The target is the Act minimal PKS acyl carrier protein from Streptomyces.

Target sequence: MAEFGQAELEEIMRQSMGEDEPVDLSAQDTRTFEELGYDSLAVLEVVNRIARTYEVQLPEEELAEVKTPIGLLAFVKERLRAAA

Starting nanobody, numbered sequentially along the chain: QVQLVESGGGLVQAGGSLRLSCAVSGRIPSGYVPGWFRQAPGKEREFVATISWRSGRTLYADSVKGRFTISRDTAKNMVFLQMNSLKIEDTALYYCAVLRILGASGGTYYYTVDYWGQGTQVTVSS

Folding the sequences together gives this model.
């Protein structure tokens, strides 16, 4: 099982939009998924790929306030740590 | 501010095909995606399909996977639903919609719909 971090999230985000350009987030990036051009279906794809790849459950009601990629990164890392 | 006008409904024999069109007036708000819902008599409206406006990625209800194809033409501001291998249980009033997807859990998708079209009737006969 691969480690989950910012580089892994960036790759998943790139794949969900089908673009060849890299996703380049700063560690304190405050941009929302919407500001980065991700609609709600694209965000669902990102979440589903993380859940499948890392075998973690990410229920909608627990993610309701997560609007940014950096916020999602932190949320998923905590879920993986708690499950370990 | 967004207006949706469906067309292409009608009577079709089981096993047949039909193509629905939705003309979108205005701009789809950031974060939202267009899609199709349907409502059979006496039932709740149910999700059918949705498509990412920018990327073209799609999501389908299990009951229509492999038979229906959603598409869009961003230059003409149009959304389409190609319906193949139609079954009697596909009979419904079909609505174009603009929605925000909230998530998925237990095989169920969660969403809010902010804009509805008036609907176009699809009737599948034996």
């Amino acid at each position: 099982m691969a480690e989950f971090g910012q580089a892994e999230l960036e790759e998943i985000m790139r794949q969900s939009m089908g673009e060849d350009e890299p996703v380049d987030l700063s560690a304190q990036d405050t941009r929302t998924f919407e500001e980065l051009g991700y609609d709600s279906l694209a965000v669902l794809e990102v979440v589903n790929r993380i859940a499948r790849t890392y075998e973690v459950q990410l229920p909608e009601e627990e993610l309701a306030e997560v609007k940014t990629p950096i916020g999602l990164l932190a949320f998923v890392k905590e879920r993986l740590r708690a499950a370990a | 501010q967004v207006q949706l006008v469906e067309s292409g409904g009608g009577l079709v024999q089981a096993g047949g095909s039909l193509r629905l069109s939705c003309a979108v007036s205005g701009r789809i708000p950031s974060g939202y995606v267009p899609g199709w819902f349907r409502q059979a008599p006496g039932k709740e409206r149910e999700f059918v399909a949705t498509i990412s406006w920018r990327s073209g990625r799609t999501l389908y209800a299990d009951s229509v996977k492999g038979r229906f194809t959603i598409s869009r033409d961003t230059a003409k501001n149009m959304v389409f639903l190609q319906m193949n291998s139609l079954k009697i249980e596909d009979t419904a009033l079909y609505y174009c919609a603009v929605l925000r997807i909230l998530g998925a859990s237990g095989g169920t998708y969660y969403y809010t719909v902010d804009y509805w079209g008036q609907g176009t009737q699809v009737t599948v006969s034996s």

All structures and binding outcomes here come from computation, and none has been measured.

Where does the nanobody with Ser55Asp and Tyr109Phe land relative to the starting design, the incumbent?

Prediction: On par, so the incumbent stays. Ser55 in CDR2 rests against target Met17, and Tyr109 in CDR3 against target Leu44. Neither replacement keeps a steady contact, but new packing around target Leu41 may compensate.

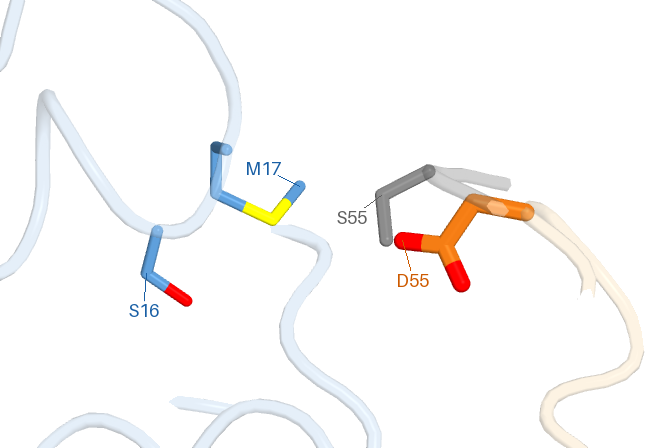
Ser55Asp beside target Ser16 and Met17, with the old side chain gray, the new one orange and the target's residues blue. The close-ups each come from a single predicted structure, whose polar contacts are dashed; the text counts only contacts that most of the models share.

How does Gly31Tyr affect binding to the target?

Prediction: Favourably, and this candidate becomes the incumbent. Gly31 in CDR1 offers only backbone hydrogen bonds to target Ser40. Tyrosine keeps them and adds packing against target Glu34, Asp39, Ser40 and Val43. Covering that surface apparently outweighs losing the salt bridge from binder Arg100 to target Glu34.

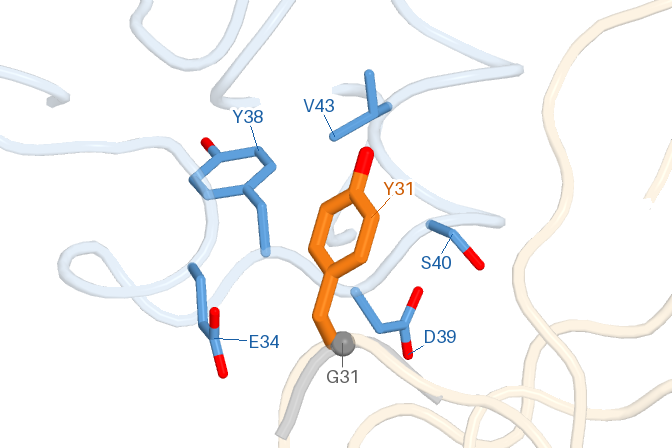
Gly31Tyr with target Glu34, Tyr38, Asp39, Ser40 and Val43.

What do Ser55Gln and Arg100His mean for target engagement?

Prediction: Probably weaker engagement. Where Ser55 now only grazes target Met17, glutamine packs against target Met17 and Ala42 and hydrogen-bonds to the backbone of target Gly37. Position 100 in CDR3 just brushes target Ser40 either way. The contacts do not explain the decline, though giving up a positive charge near an acidic target may contribute.

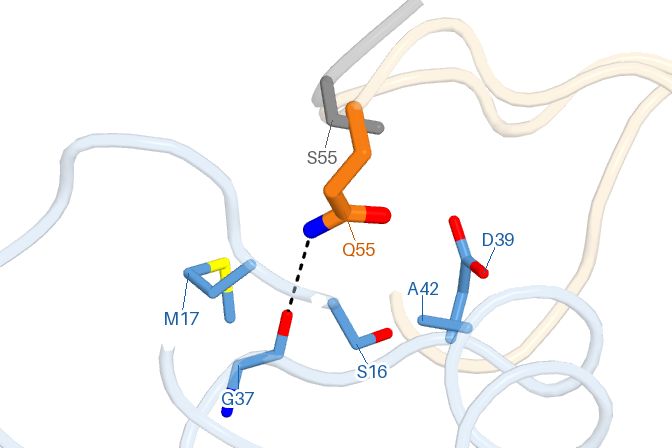
Ser55Gln with target Ser16, Met17, Gly37, Asp39 and Ala42.

Would a candidate with Tyr32Val and Arg100Asp bind more weakly than the incumbent, or more strongly?

Prediction: More weakly, most likely. Valine gives up Tyr32's faint contact with target Asp39, while Asp100 still skims target Ser40. Elsewhere, binder Ile101 loses target Leu41 and binder Tyr109 loses target Leu44. Reduced hydrophobic packing or the charge reversal could be responsible.

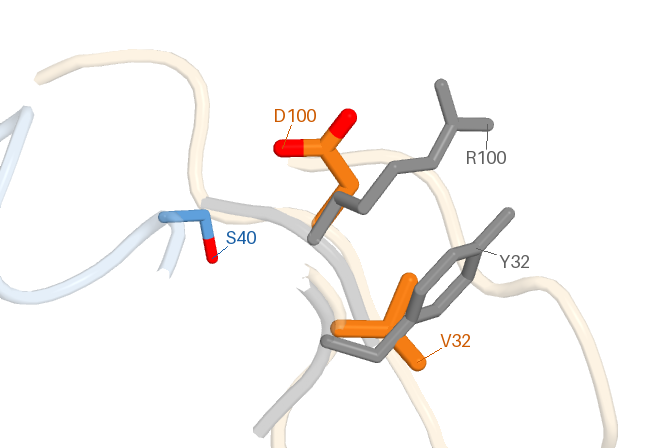
Arg100Asp and Tyr32Val with target Ser40.

Is binding tighter, looser or the same with Ile101Phe and Tyr110His?

Prediction: Tighter, and both CDR3 edits are carried forward. Phe101 keeps isoleucine's backbone hydrogen bond to target Ser40 and its packing on target Ser40, Leu41 and Leu44, perhaps covering the leucines more fully. His110 lies against target Glu60, as tyrosine does, and adds a hydrogen bond to it. Either edit could supply the gain.

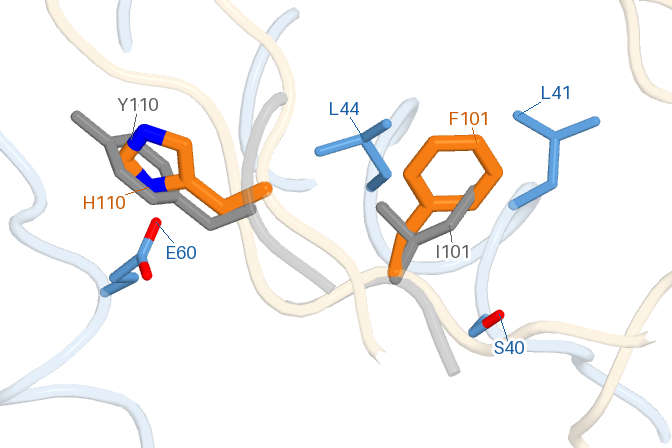
Ile101Phe and Tyr110His with target Ser40, Leu41, Leu44 and Glu60.

Where does the candidate with Tyr31Ile and Tyr109Ile land relative to the incumbent?

Prediction: Far below it. Ile31 retains the backbone hydrogen bonds but no longer reaches target Val43, and binder Ser30 loses its hydrogen bond to target Glu34. Ile109 still meets target Leu44. A branched side chain may be a poor substitute for the flat ring at 31, although the second edit could share the blame.

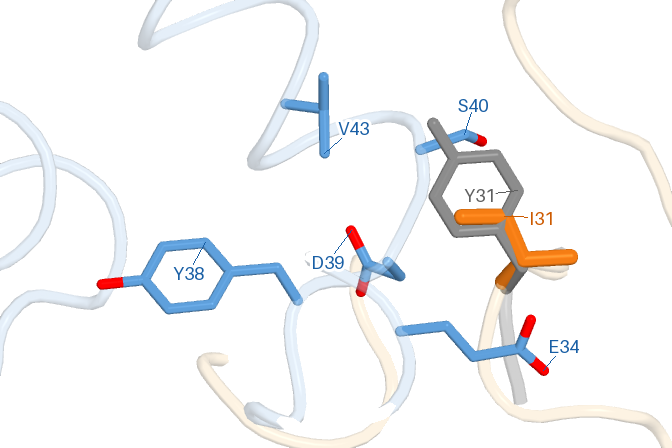
Tyr31Ile with target Glu34, Tyr38, Asp39, Ser40 and Val43.

What effect do Tyr32Glu and Leu99Phe have on binding?

Prediction: Binding improves, and both edits join the incumbent. Before and after, position 32 has only a glancing contact with target Asp39, and position 99 with target Ser40. The contacts offer no explanation; an indirect effect on loop shape is possible.

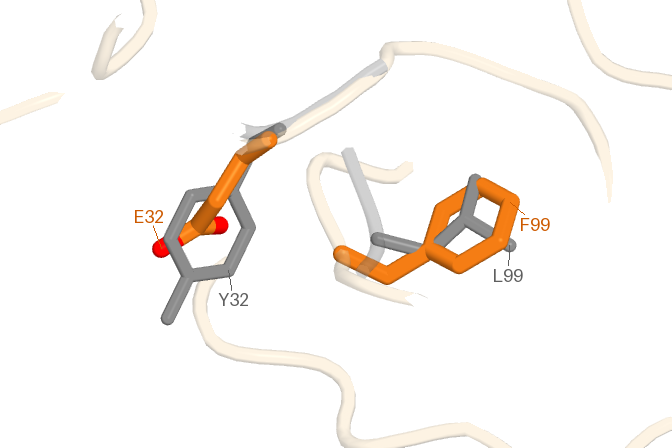
Tyr32Glu and Leu99Phe, with no target residue close enough to be drawn.

What is the consequence of Ser52Trp for target engagement?

Prediction: Probably far weaker engagement, with no reliable placement of the nanobody on the target. Ser52 in CDR2 hydrogen-bonds to target Asp39. Tryptophan removes that hydroxyl and presumably crowds a site suited to a small polar group.

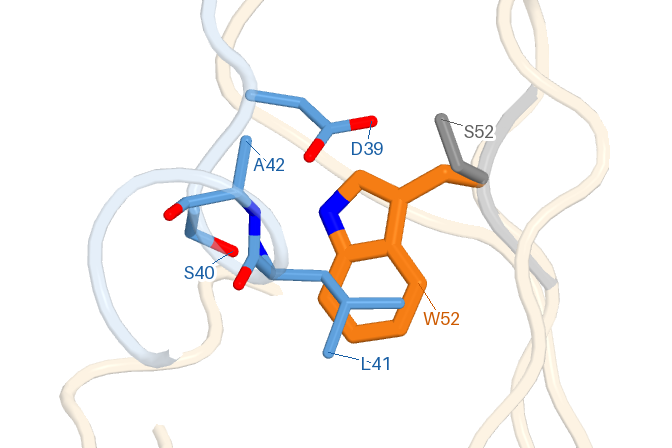
Ser52Trp laid onto the earlier design's pose, with target Asp39, Ser40, Leu41 and Ala42.

Would Ser52Trp together with Arg100Thr bind more weakly than the incumbent, or more strongly?

Prediction: Far more weakly, most likely, and again the binding mode is unresolved. Arg100 only skims target Ser40, and shortening it brings no rescue. Since Ser52Trp alone does comparable damage, this says little about threonine.

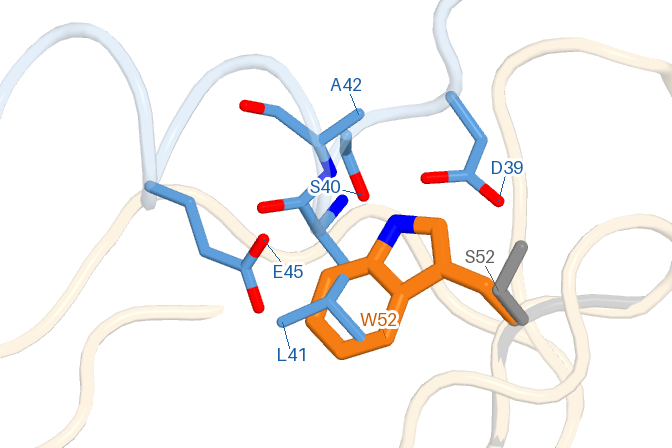
Ser52Trp laid onto the earlier design's pose, with target Asp39, Ser40, Leu41, Ala42 and Glu45.

Do Ser30Ile and Tyr31Phe make binding tighter, looser or the same?

Prediction: About the same, so neither is kept. Ile30 trades serine's hydrogen bond to target Glu34 for packing against target Glu34 and Gly37. Phe31 reproduces all of tyrosine's contacts, suggesting that the ring matters more than its hydroxyl.

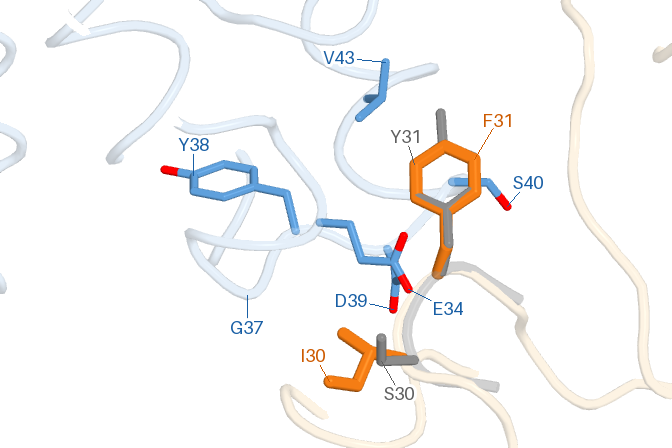
Tyr31Phe and Ser30Ile with target Glu34, Gly37, Tyr38, Asp39, Ser40 and Val43.

Where does the candidate with Val33Arg and Arg57Leu land relative to the incumbent?

Prediction: Far below it, without a dependable model of the complex. Val33 in CDR1 sits against target Asp39, where arginine may be too bulky despite its complementary charge. Arg57 in CDR2 hydrogen-bonds to the backbone of target Ser16 and forms a salt bridge with target Glu45; leucine's side chain can do neither.

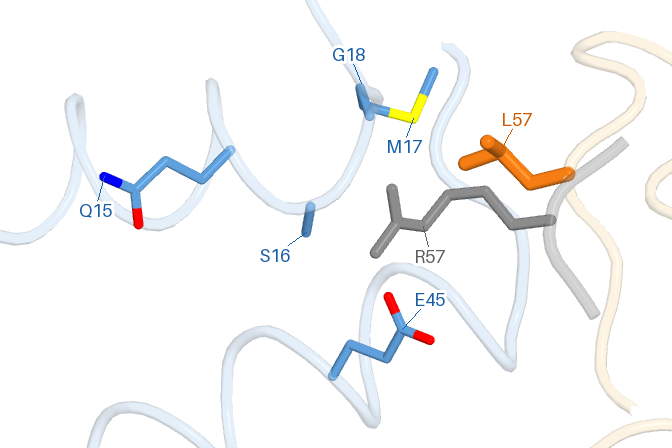
Arg57Leu with target Gln15, Ser16, Met17, Gly18 and Glu45.

How does Tyr31Gly affect binding?

Prediction: Binding suffers. The backbone hydrogen bonds to target Ser40 survive, but the ring's packing disappears, as does binder Ser30's hydrogen bond to target Glu34. Binder Arg100 regains its salt bridge with target Glu34, which again appears to be worth less than the ring.

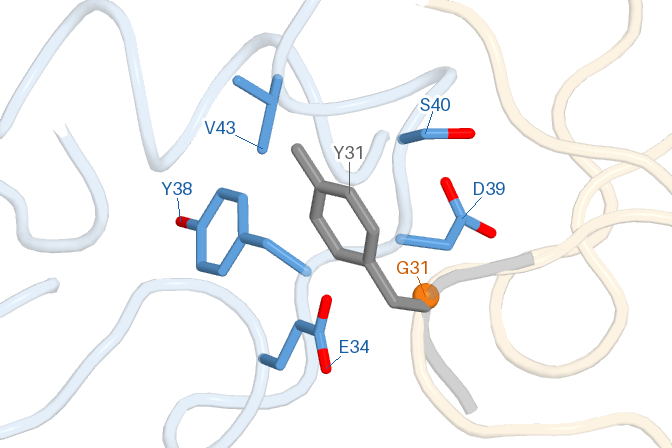
Tyr31Gly with target Glu34, Tyr38, Asp39, Ser40 and Val43.

What does Arg57Trp mean for target engagement?

Prediction: Probably weaker engagement. Tryptophan settles against target Leu41 but forfeits arginine's hydrogen bond to target Ser16 and salt bridge to target Glu45. This single edit suggests that hydrophobic contact cannot replace those polar links.

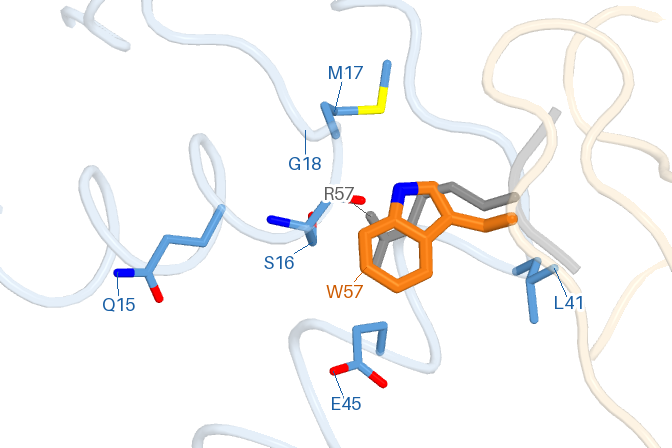
Arg57Trp with target Gln15, Ser16, Met17, Gly18, Leu41 and Glu45.

Would a candidate with Tyr31Arg and Phe101Trp bind more weakly than the incumbent, or more strongly?

Prediction: Far more weakly, most likely, and its position on the target is uncertain. Both original residues grip target Ser40 through their backbones and lay rings on the surrounding surface. Arginine may cover that surface poorly, or tryptophan may be too large beside target Leu41 and Leu44.

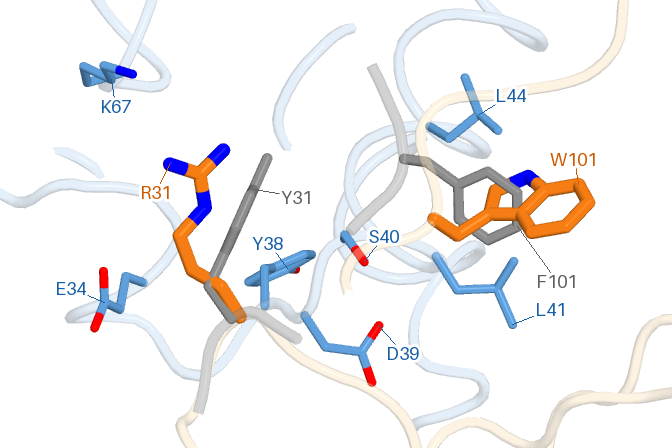
Tyr31Arg and Phe101Trp with target Glu34, Tyr38, Asp39, Ser40, Leu41, Leu44 and Lys67.

Is binding tighter, looser or the same with Ser30Ala and Gly103Gln?

Prediction: Tighter, and this candidate takes over as incumbent. Ala30 exchanges a hydrogen bond to target Glu34 for simple packing. Gly103 in CDR3 hardly reaches target Leu44 and Glu60, whereas glutamine hydrogen-bonds to the backbone of target Ser40 and Leu44 and packs against target Val43, Leu44 and Leu63.

Binder Tyr31 lets go of target Val43, but binder Leu102 and Ala104 now meet target Glu60, and binder Ser105 pairs backbones with target Leu58. The more closely seated CDR3 is a plausible cause, though neither edit is tested alone.

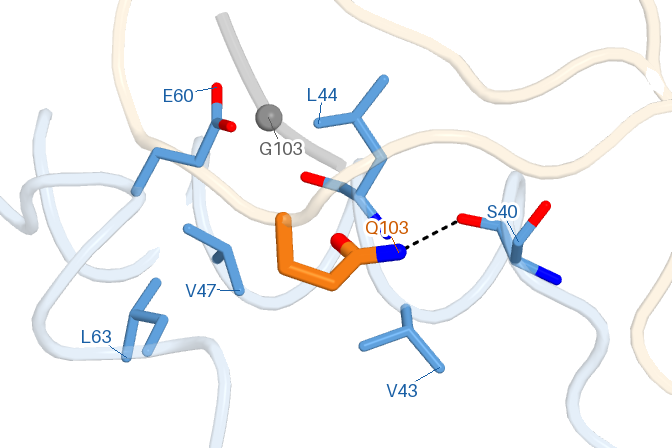
Gly103Gln with target Ser40, Val43, Leu44, Val47, Glu60 and Leu63.

Where does the candidate with Thr58Leu and Tyr109Asp land relative to the incumbent?

Prediction: Below it. Position 58 in CDR2 stays at the fringe of target Leu41, while Asp109 loses tyrosine's contact with target Leu44. That contact disappears with Ser55Asp and Tyr109Phe at no clear predicted cost, so placing a negative charge near a hydrophobic patch may matter more.

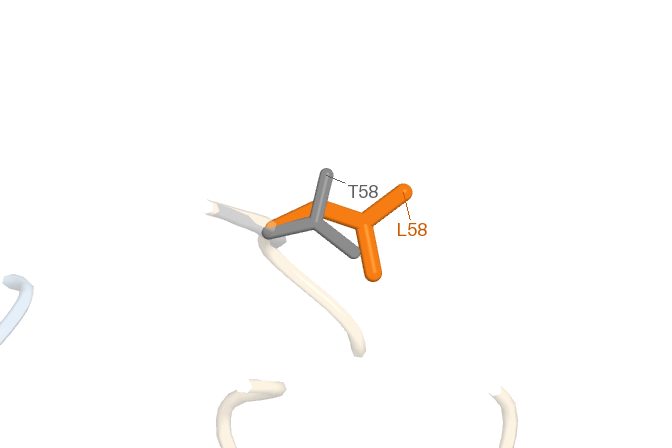
Thr58Leu, with no target residue close enough to be drawn.

What effect does Gly106Tyr have on binding?

Prediction: An unfavourable one. The backbone of Gly106 in CDR3 hydrogen-bonds to target Asn48. Tyrosine loses that bond and only brushes target Asn48, Ala51 and Val56. Glycine's small size or flexibility probably lets the loop approach this helix.

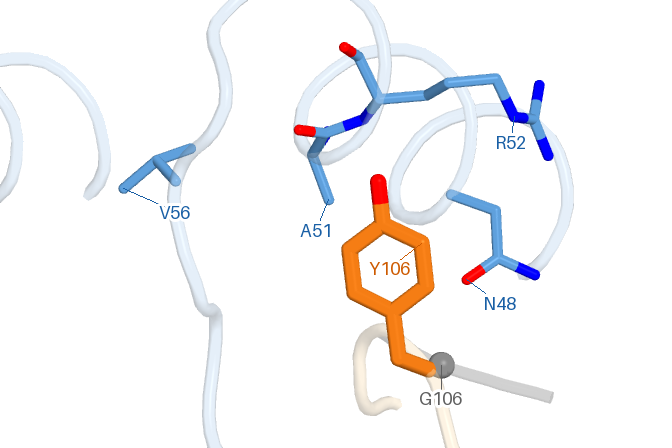
Gly106Tyr with target Asn48, Ala51, Arg52 and Val56.

What is the consequence of Tyr31His and His110Asp for target engagement?

Prediction: Probably far weaker engagement. The smaller ring at 31 no longer packs against target Asp39. Asp110 loses histidine's hydrogen bond to target Glu60, whose like charge may repel it. Binder Gln103 also loses target Leu63, and binder Gly106 its bond to target Asn48, so the damage spreads along CDR3.

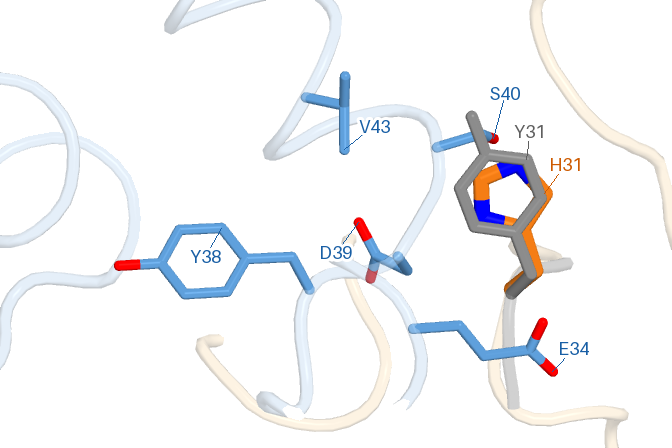
Tyr31His with target Glu34, Tyr38, Asp39, Ser40 and Val43.

The best design overall carries Ser30Ala, Gly31Tyr, Tyr32Glu, Leu99Phe, Ile101Phe, Gly103Gln and Tyr110His. It is predicted to bind far better than the start, through a confidently modelled interface.

Final sequence: QVQLVESGGGLVQAGGSLRLSCAVSGRIPAYEVPGWFRQAPGKEREFVATISWRSGRTLYADSVKGRFTISRDTAKNMVFLQMNSLKIEDTALYYCAVFRFLQASGGTYHYTVDYWGQGTQVTVSS

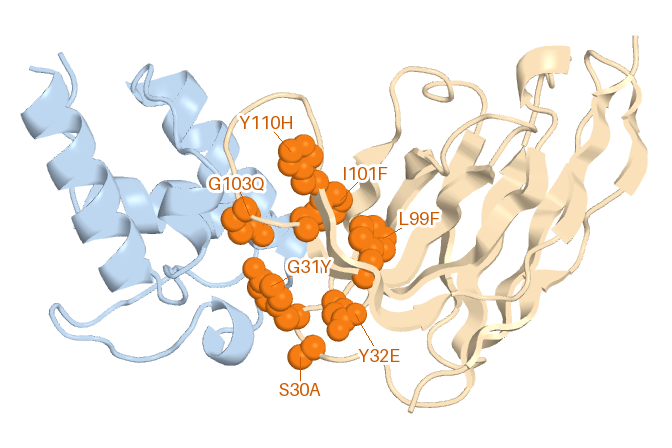
The whole final complex, with the target pale blue, the binder pale orange and side chains that differ from the start as orange spheres.

The predictions favour a binder centred on target Asp39, Ser40, Leu41 and Leu44. Binder positions 31 and 101 hold target Ser40 through their backbones, with tyrosine, or apparently phenylalanine, at 31 and a hydrophobic residue such as phenylalanine at 101. Around them, the favoured design has a small hydroxyl at 52 for target Asp39, arginine at 57 for target Ser16 and Glu45, glutamine at 103 along the helix bearing target Leu44, glycine at 106 for target Asn48, and histidine at 110 for target Glu60.

The predictions disfavour bulky rings at binder positions 52 and 106, stripping the ring from 31, and trading Arg57 for a hydrophobic residue. Aspartate at 100, 109 or 110 and arginine at 33 also look unpromising, though each appears only alongside another edit.